# Mutating a minibinder against a bacterial DUF4258 protein

A tryptophan near the end of the target's chain marked one edge of the binding site. The target was a bacterial DUF4258 domain-containing protein, and its partner was a 79-residue minibinder. All structures and binding changes described here came from a computational model, and none was measured.

Target sequence: MENDKRVRLFVDSAVRKELEQRRLSDEEIQRTISLSEKTGKKFVHPVTGHFLAGARQDKVTIWVEYAPREDGFDIYKAYQYRLEVFAWDLKTGNTRGD

Starting binder: MELLKKLVEKARKTGKPVIYVEKDEDDDDIRYRIYVVNPKGIVIKVEADNLDDEELRVIIPDVAQYLGWKLVMPWQLLN

Backbone model:
């Protein structure tokens, strides 16, 4: 039986290089895809049919563009940014959203 | 800081969220710092490096969820 990590992500060399430059690990990408597949929360590109899924951990949001294949997922792109929420005049540390 | 005060005041005055974008370009990097401030004084700060325009568009729905906005993701808008 194949190793889940190797079977589940298929990344060509150019995409792999970009992911490394962005400091995105296979584990972060796998987590994002797993959440998307479990919950059904994903977007579909109207031309390519690729899925776009996001996940947030702490103050970082990760987005992954992927497509299913027989034995895993093709990864086309992934990127991230930091997002912080707070109230102006933050004397109480009230950073809960909305 | 004076910037956040001005942004909050502008949002309160107009009753609409205010978006302020800083872009800093080096030889190898483009760094964005984005502030979104609503009339209630909620501040959303985004720090994003080396994202292209399409990648940056996903920030909008992420921000919108904290502001209570309903937005269709850019991908769905391309129908």
């Amino acid at each position: 039986m194949e190793n889940d990590k190797r079977v589940r992500l298929f990344v060509d060399s150019a995409v792999r290089k970009e992911l490394e430059q962005r400091r995105l690990s296979d584990e972060e990408i796998q987590r994002t895809i797993s959440l998307s597949e479990k919950t059904g929360k994903k977007f579909v590109h109207p031309v390519t049919g690729h899925f776009l899924a996001g996940a947030r951990q702490d103050k970082v949001t990760i987005w992954v563009e992927y497509a299913p294949r027989e034995d895993g997922f093709d990864i086309y792109k992934a990127y991230q940014y930091r997002l912080e929420v707070f109230a102006w005049d933050l004397k109480t540390g009230n950073t809960r959203g909305d | 800081m004076e910037l956040l005060k001005k942004l909050v005041e502008k949002a309160r005055k107009t009753g609409k969220p205010v978006i302020y974008v800083e872009k800093d370009e080096d030889d190898d990097d483009i760094r964005y710092r984005i502030y979104v401030v609503n009339p209630k004084g909620i501040v959303i700060k985004v720090e994003a490096d080396n994202l292209d325009d399409e990648e940056l568009r996903v920030i909008i729905p992420d921000v919108a969820q904290y502001l209570g906005w309903k937005l269709v993701m850019p991908w769905q808008l391309l129908n």

In the starting complex, the binder's first helix leaned on that tryptophan, W88. Its third strand formed backbone hydrogen bonds with target R82, E84, F86 and W88. Its second helix covered target W63, Y79 and Y81, while a later loop reached toward F43.

Each design was compared with the parent sequence, meaning the best binder so far. Mutations were carried forward only when predicted binding improved.

## L to H at position 78

By the model's reckoning, changing L to H at position 78 left the binder as good as the parent sequence. The leucine, in the binder's tail, had made no consistent contact. Histidine lay against target K42, V44 and F51 and formed a backbone hydrogen bond with K42, but these additions brought no evident advantage.

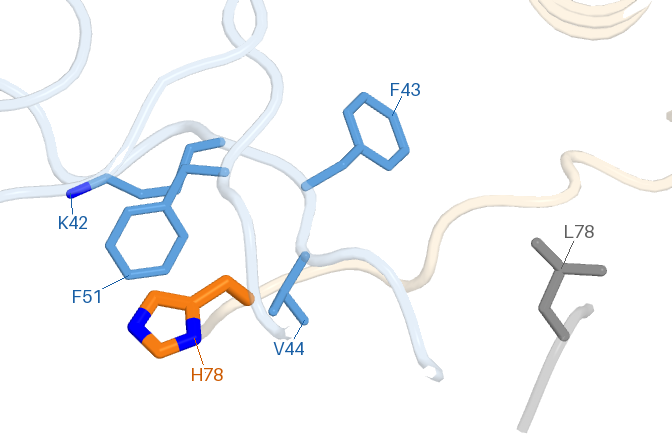
L to H at position 78 is shown near target K42, V44 and F51, with the old side chain gray (overlaid on the new pose), the new one orange and target residues blue. The close-ups each come from a single predicted structure, whose polar contacts are dashed; the text counts only contacts that most of the models share.

## M to S at position 1

Benchmarked against the parent sequence, the design with M to S at position 1 ranked higher for predicted binding. Methionine had only grazed target W88, and serine made no lasting contact, so the contacts did not explain the gain. A small polar residue may simply suit an exposed chain end. This design became the parent sequence.

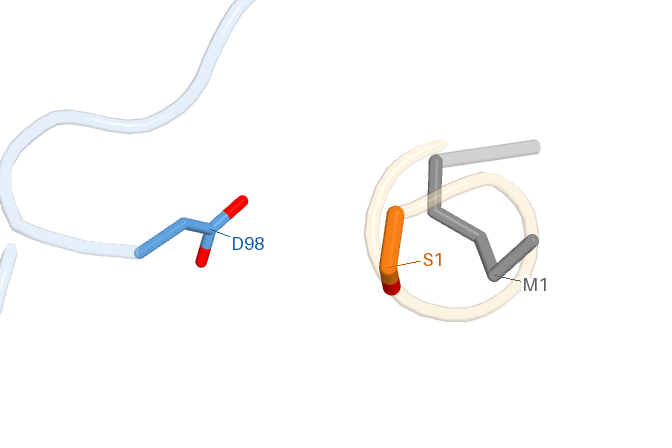
M to S at position 1 is shown with target D98.

## E to A at position 47

With E to A at position 47, the binder was expected to hold the target about as tightly as the parent sequence did. Both residues hydrogen-bonded to target R82 through the backbone of the third strand. That bond needs no particular side chain, which probably made the glutamate dispensable.

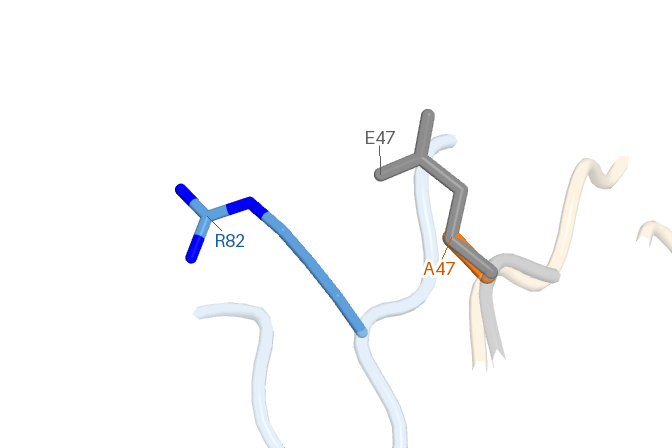
E to A at position 47 is shown with target R82.

## N to I at position 50 and E to Q at position 55

Combining N to I at position 50 with E to Q at position 55 was predicted to destabilize binding. Isoleucine only brushed target R22, losing the loop's backbone hydrogen bond to it. In the second helix, glutamine stayed against target Y79 and bonded to the Q80 backbone, but lacked glutamate's salt bridges to R22 and K77. The missing charge was a plausible cause, though either mutation could have contributed.

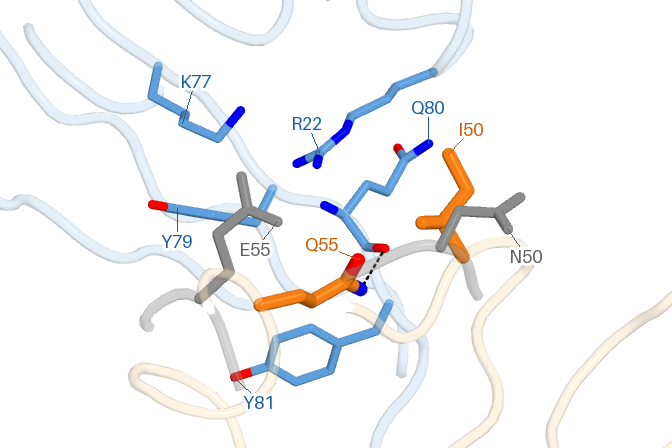
N to I at position 50 and E to Q at position 55 are shown with target R22, K77, Y79 and Q80.

## L to E at position 78

The model judged L to E at position 78 an even match for the parent sequence. In this parent's structure, leucine already touched target K42, V44 and F51, so those contacts had not required histidine. Glutamate kept only the K42 packing and backbone bond, suggesting that the hydrophobic contacts here counted for little.

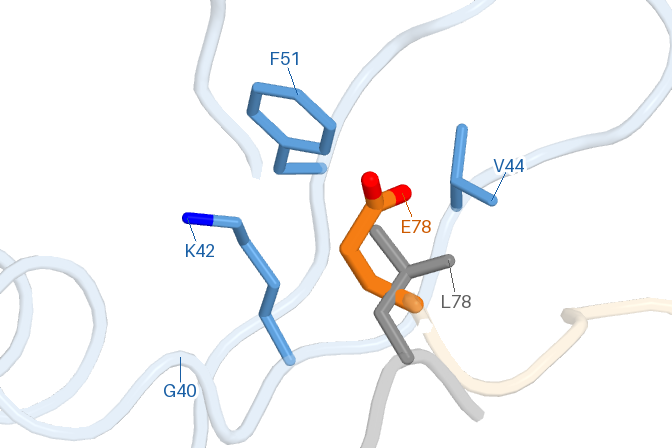
L to E at position 78 is shown with target K42, V44 and F51.

## E to R at position 55

Changing E to R at position 55 ranked far below the parent sequence for predicted binding. Arginine still touched target Y79, but it gave up the salt bridges to R22 and K77 and put a positive charge near R22. The neighboring binder loop also lost its links from N50 to R22 and from D52 to K77. This isolated mutation suggested that the basic patch needed an acidic partner.

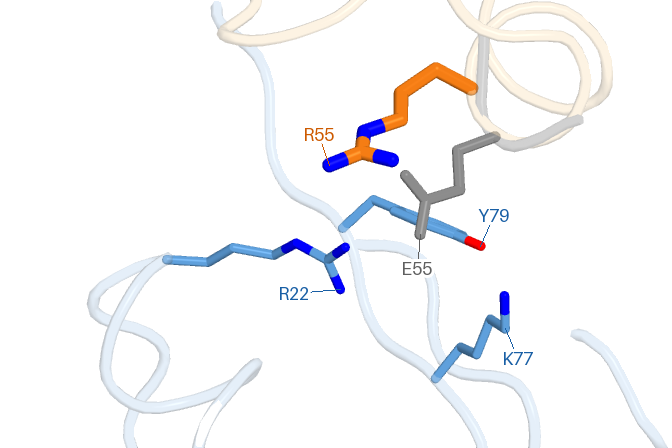
E to R at position 55 is shown with target R22, K77 and Y79.

## I to P at position 59 and L to Y at position 78

The design with I to P at position 59 and L to Y at position 78 was expected to bind less tightly than the parent sequence. Proline kept isoleucine's contact with target Y81, and tyrosine added F43 to the tail's contacts. However, binder D62 lost its hydrogen bond to target T61. Proline cannot donate a backbone hydrogen bond and may have distorted the second helix, although it was not tested alone.

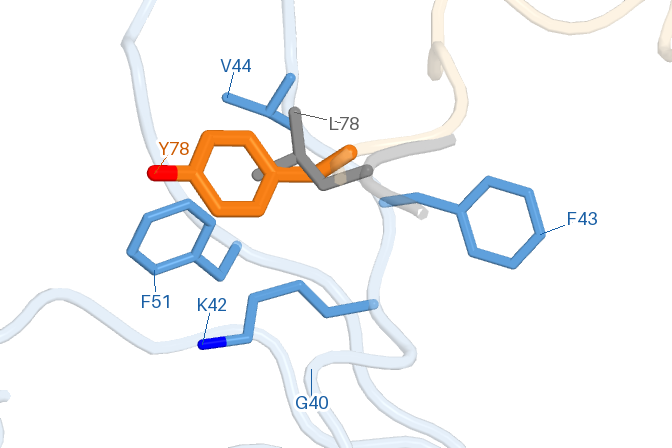
L to Y at position 78 is shown with target K42, F43, V44 and F51.

## K to I at position 5

Changing K to I at position 5 was neutral for predicted binding. Lysine, in the first helix, had skimmed target W88, whereas isoleucine settled against it. Meanwhile, binder E54 lost a salt bridge to target K77. Hydrophobic side chains generally suit a tryptophan ring, but the fuller contact gave no net benefit.

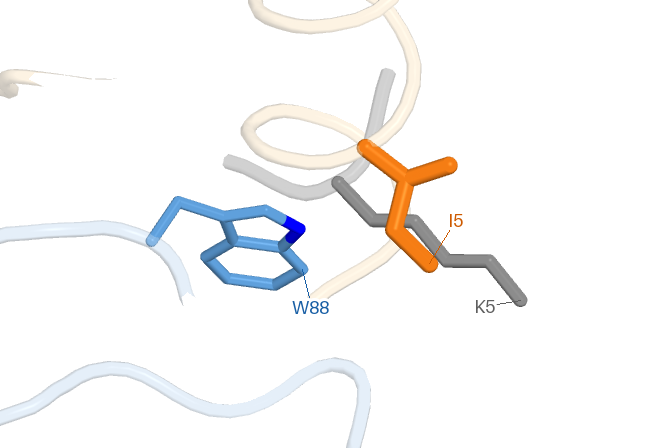
K to I at position 5 is shown with target W88.

## K to E at position 5 and Y to I at position 66

By the model's reckoning, K to E at position 5 with Y to I at position 66 made a stronger binder than the parent sequence. Glutamate made only glancing contact with target W88 and L90. Isoleucine, in the second helix, lost tyrosine's hydrogen bond to target R56 but stayed against L83 and V85. A compact hydrophobic residue may suit that aliphatic patch, yet neither mutation could be credited separately. Both entered the parent sequence, joining S1.

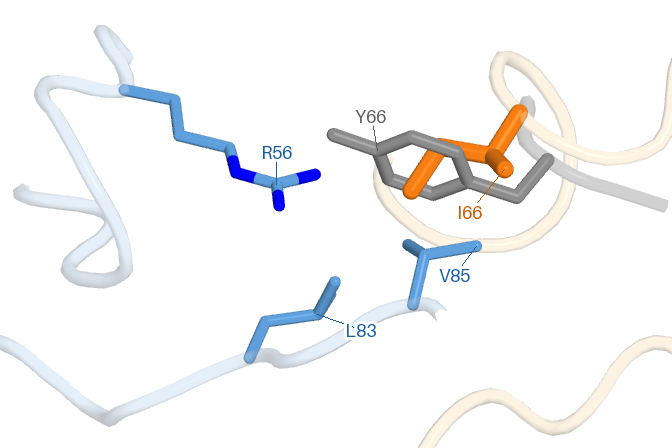
Y to I at position 66 is shown with target R56, L83 and V85.

## I to S at position 44 and V to T at position 58

The pairing of I to S at position 44 and V to T at position 58 ranked below the parent sequence for predicted binding. Isoleucine had rested on target L83 and V85, which serine scarcely reached. Threonine exchanged valine's packing against target W63 and Y79 for a hydrogen bond to Y79. Both mutations brought hydroxyl groups to nonpolar surfaces, and the new bond apparently did not compensate.

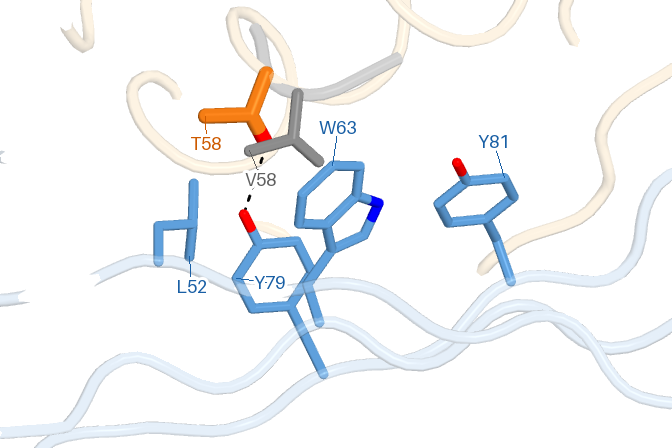
V to T at position 58 is shown with target L52, W63, Y79 and Y81.

## E to S at position 9 and E to L at position 47

With E to S at position 9 and E to L at position 47, the binder was expected to bind far less tightly than the parent sequence. Binder E9 had brushed target L90, and E47 had paired with the R82 backbone. The model could not place the mutant reliably, so no contacts explained the drop. Alanine had been tolerated at position 47, so losing that charge seemed an insufficient reason.

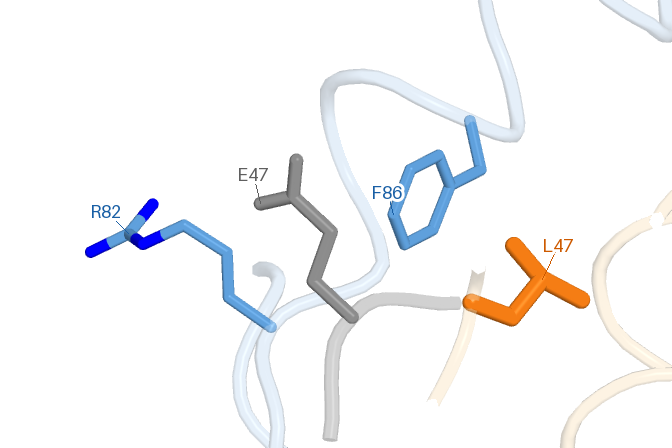
E to L at position 47 is shown with target R82 and F86.

## V to S at position 43 and Q to H at position 76

Together, V to S at position 43 and Q to H at position 76 were neutral for predicted binding. Serine preserved valine's backbone bond and contact with target F86. Histidine gave a previously unengaged loop position a backbone bond to target V44, while binder G41 lost its bond to W88. These changes may have offset each other.

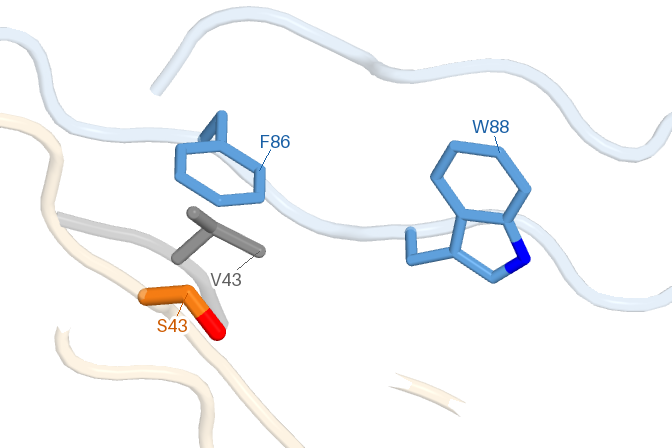
V to S at position 43 is shown with target F86 and W88.

## E to S at position 9 and I to L at position 42

The model put E to S at position 9 with I to L at position 42 on a par with the parent sequence. Serine, like glutamate, just reached target L90. Leucine, in the third strand, sat more firmly on target V85 than isoleucine had, while binder I44 lost that contact. Serine's acceptance here cast suspicion on L47 in the earlier pairing, without proving it responsible.

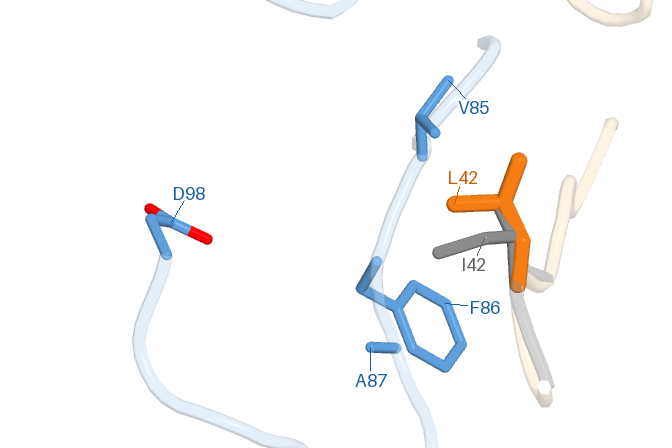
I to L at position 42 is shown with target V85, F86 and A87.

## L to P at position 4 and E to L at position 55

The design with L to P at position 4 and E to L at position 55 ranked far below the parent sequence for predicted binding. Proline retained contact with target F86 and W88 but may have strained the first helix. Leucine lay against target Y79 and Y81 and could not form salt bridges with R22 or K77. Binder N50 and D52 again lost their polar links, though the blame could not be divided between the mutations.

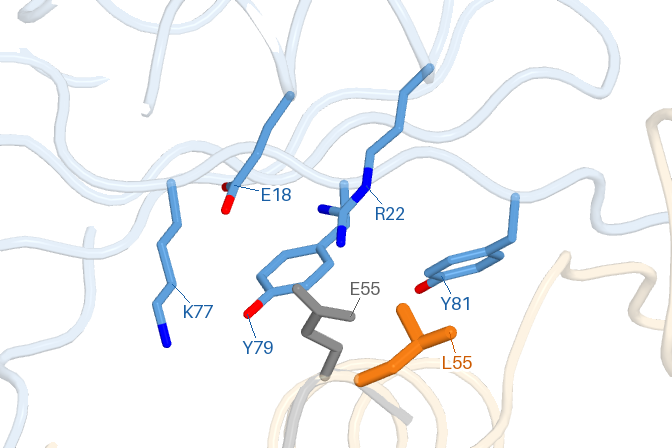
E to L at position 55 is shown with target R22, K77, Y79 and Y81.

## V to F at position 8 and A to L at position 48

Introducing V to F at position 8 and A to L at position 48 was expected to weaken binding greatly. Phenylalanine met target W88 and L90, as valine had, and leucine, like alanine, hardly reached Y81. Binder I44 lost contact with target V85. Both side chains grew without finding new partners, so crowding was possible, but the contacts offered little explanation.

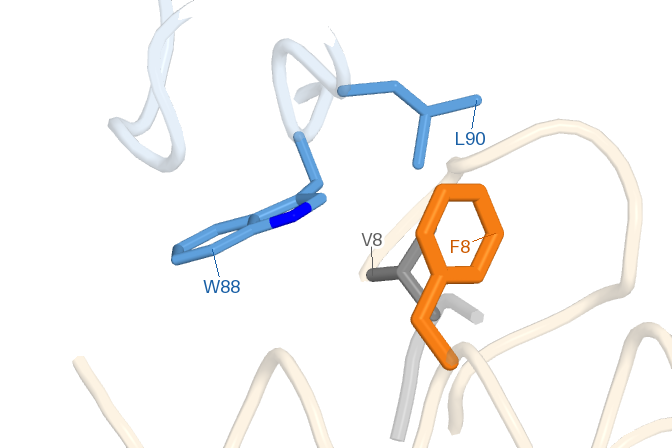
V to F at position 8 is shown with target W88 and L90.

## E to T at position 9 and L to W at position 51

Changing E to T at position 9 and L to W at position 51 strongly destabilized the predicted binding. Threonine kept the faint contact with target L90. Tryptophan extended leucine's contact with target Y79 to include Y81, while binder D62 no longer rested on T61. The large ring may have fitted this loop poorly, though its effect was not isolated.

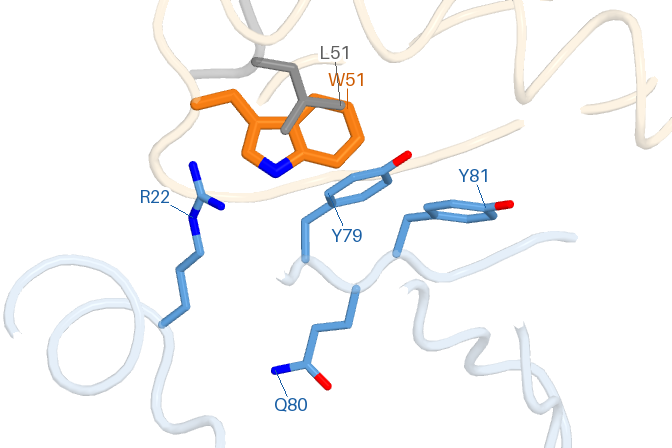
L to W at position 51 is shown with target R22, Y79 and Y81.

## V to A at position 46 and L to Q at position 71

By the model's reckoning, V to A at position 46 with L to Q at position 71 bound as well as the parent sequence. Alanine kept target Y81 but lost L83, and glutamine gave up leucine's slight contact with F43. Binder D62 also left target T61. New contacts, from binder A48 to Y81 and E54 to K77, may have made up the difference.

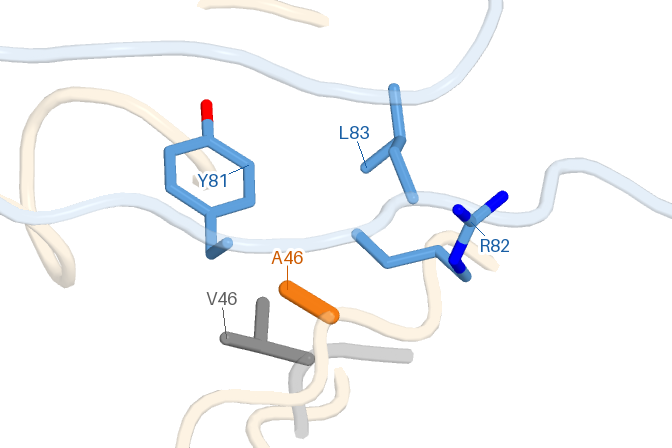
V to A at position 46 is shown with target Y81 and L83.

## I to Q at position 44 and N to D at position 50

The design with I to Q at position 44 and N to D at position 50 ranked far below the parent sequence for predicted binding. Aspartate preserved the backbone bond to target R22. Glutamine still reached target L83 and V85, but brought a polar amide to that hydrophobic patch. Binder V46, P61 and D62 also lost contacts. As with serine, polarity at position 44 was a plausible cause, though neither replacement was tested alone.

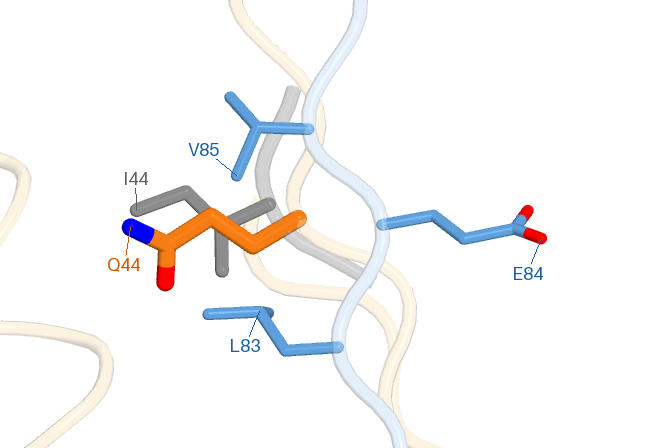
I to Q at position 44 is shown with target L83, E84 and V85.

## What this target wants from a binder

The best design carried M to S at position 1, K to E at position 5 and Y to I at position 66. It was predicted to bind better than the starting binder, with a confidently modelled interface.

Final binder: SELLEKLVEKARKTGKPVIYVEKDEDDDDIRYRIYVVNPKGIVIKVEADNLDDEELRVIIPDVAQILGWKLVMPWQLLN

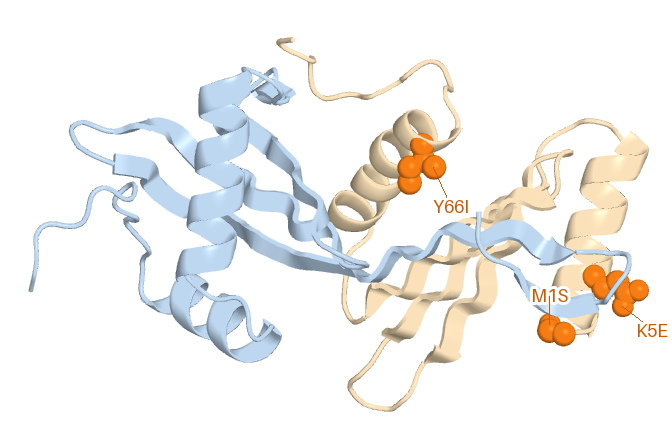
The final complex is shown with the target pale blue, the binder pale orange and the side chains changed from the start as orange spheres.

The predictions favored a binder strand paired with the target backbone from R82 to W88, flanked by modestly sized hydrophobic side chains. Binder I44 and I66 covered target L83 and V85, while L4 and V8 met W88. Binder L51, V58 and I59 lined the aromatic surface of W63, Y79 and Y81. Binder D62 hydrogen-bonded to target T61 and Y81, and W75 lay against V44, H45 and L52, though neither was mutated.

The clearest predicted preference was for glutamate at position 55, facing target R22 and K77, with binder N50 and D52 in support. Position 78 accepted histidine or glutamate, and extra hydrophobic contact at position 5 added nothing.

Above all, the predictions argued against a positive charge at position 55. On the less certain evidence of paired mutations, they also disfavored proline in the helices, polar residues at positions 44 and 58, leucine at position 47, and bulkier side chains at positions 8, 48 and 51.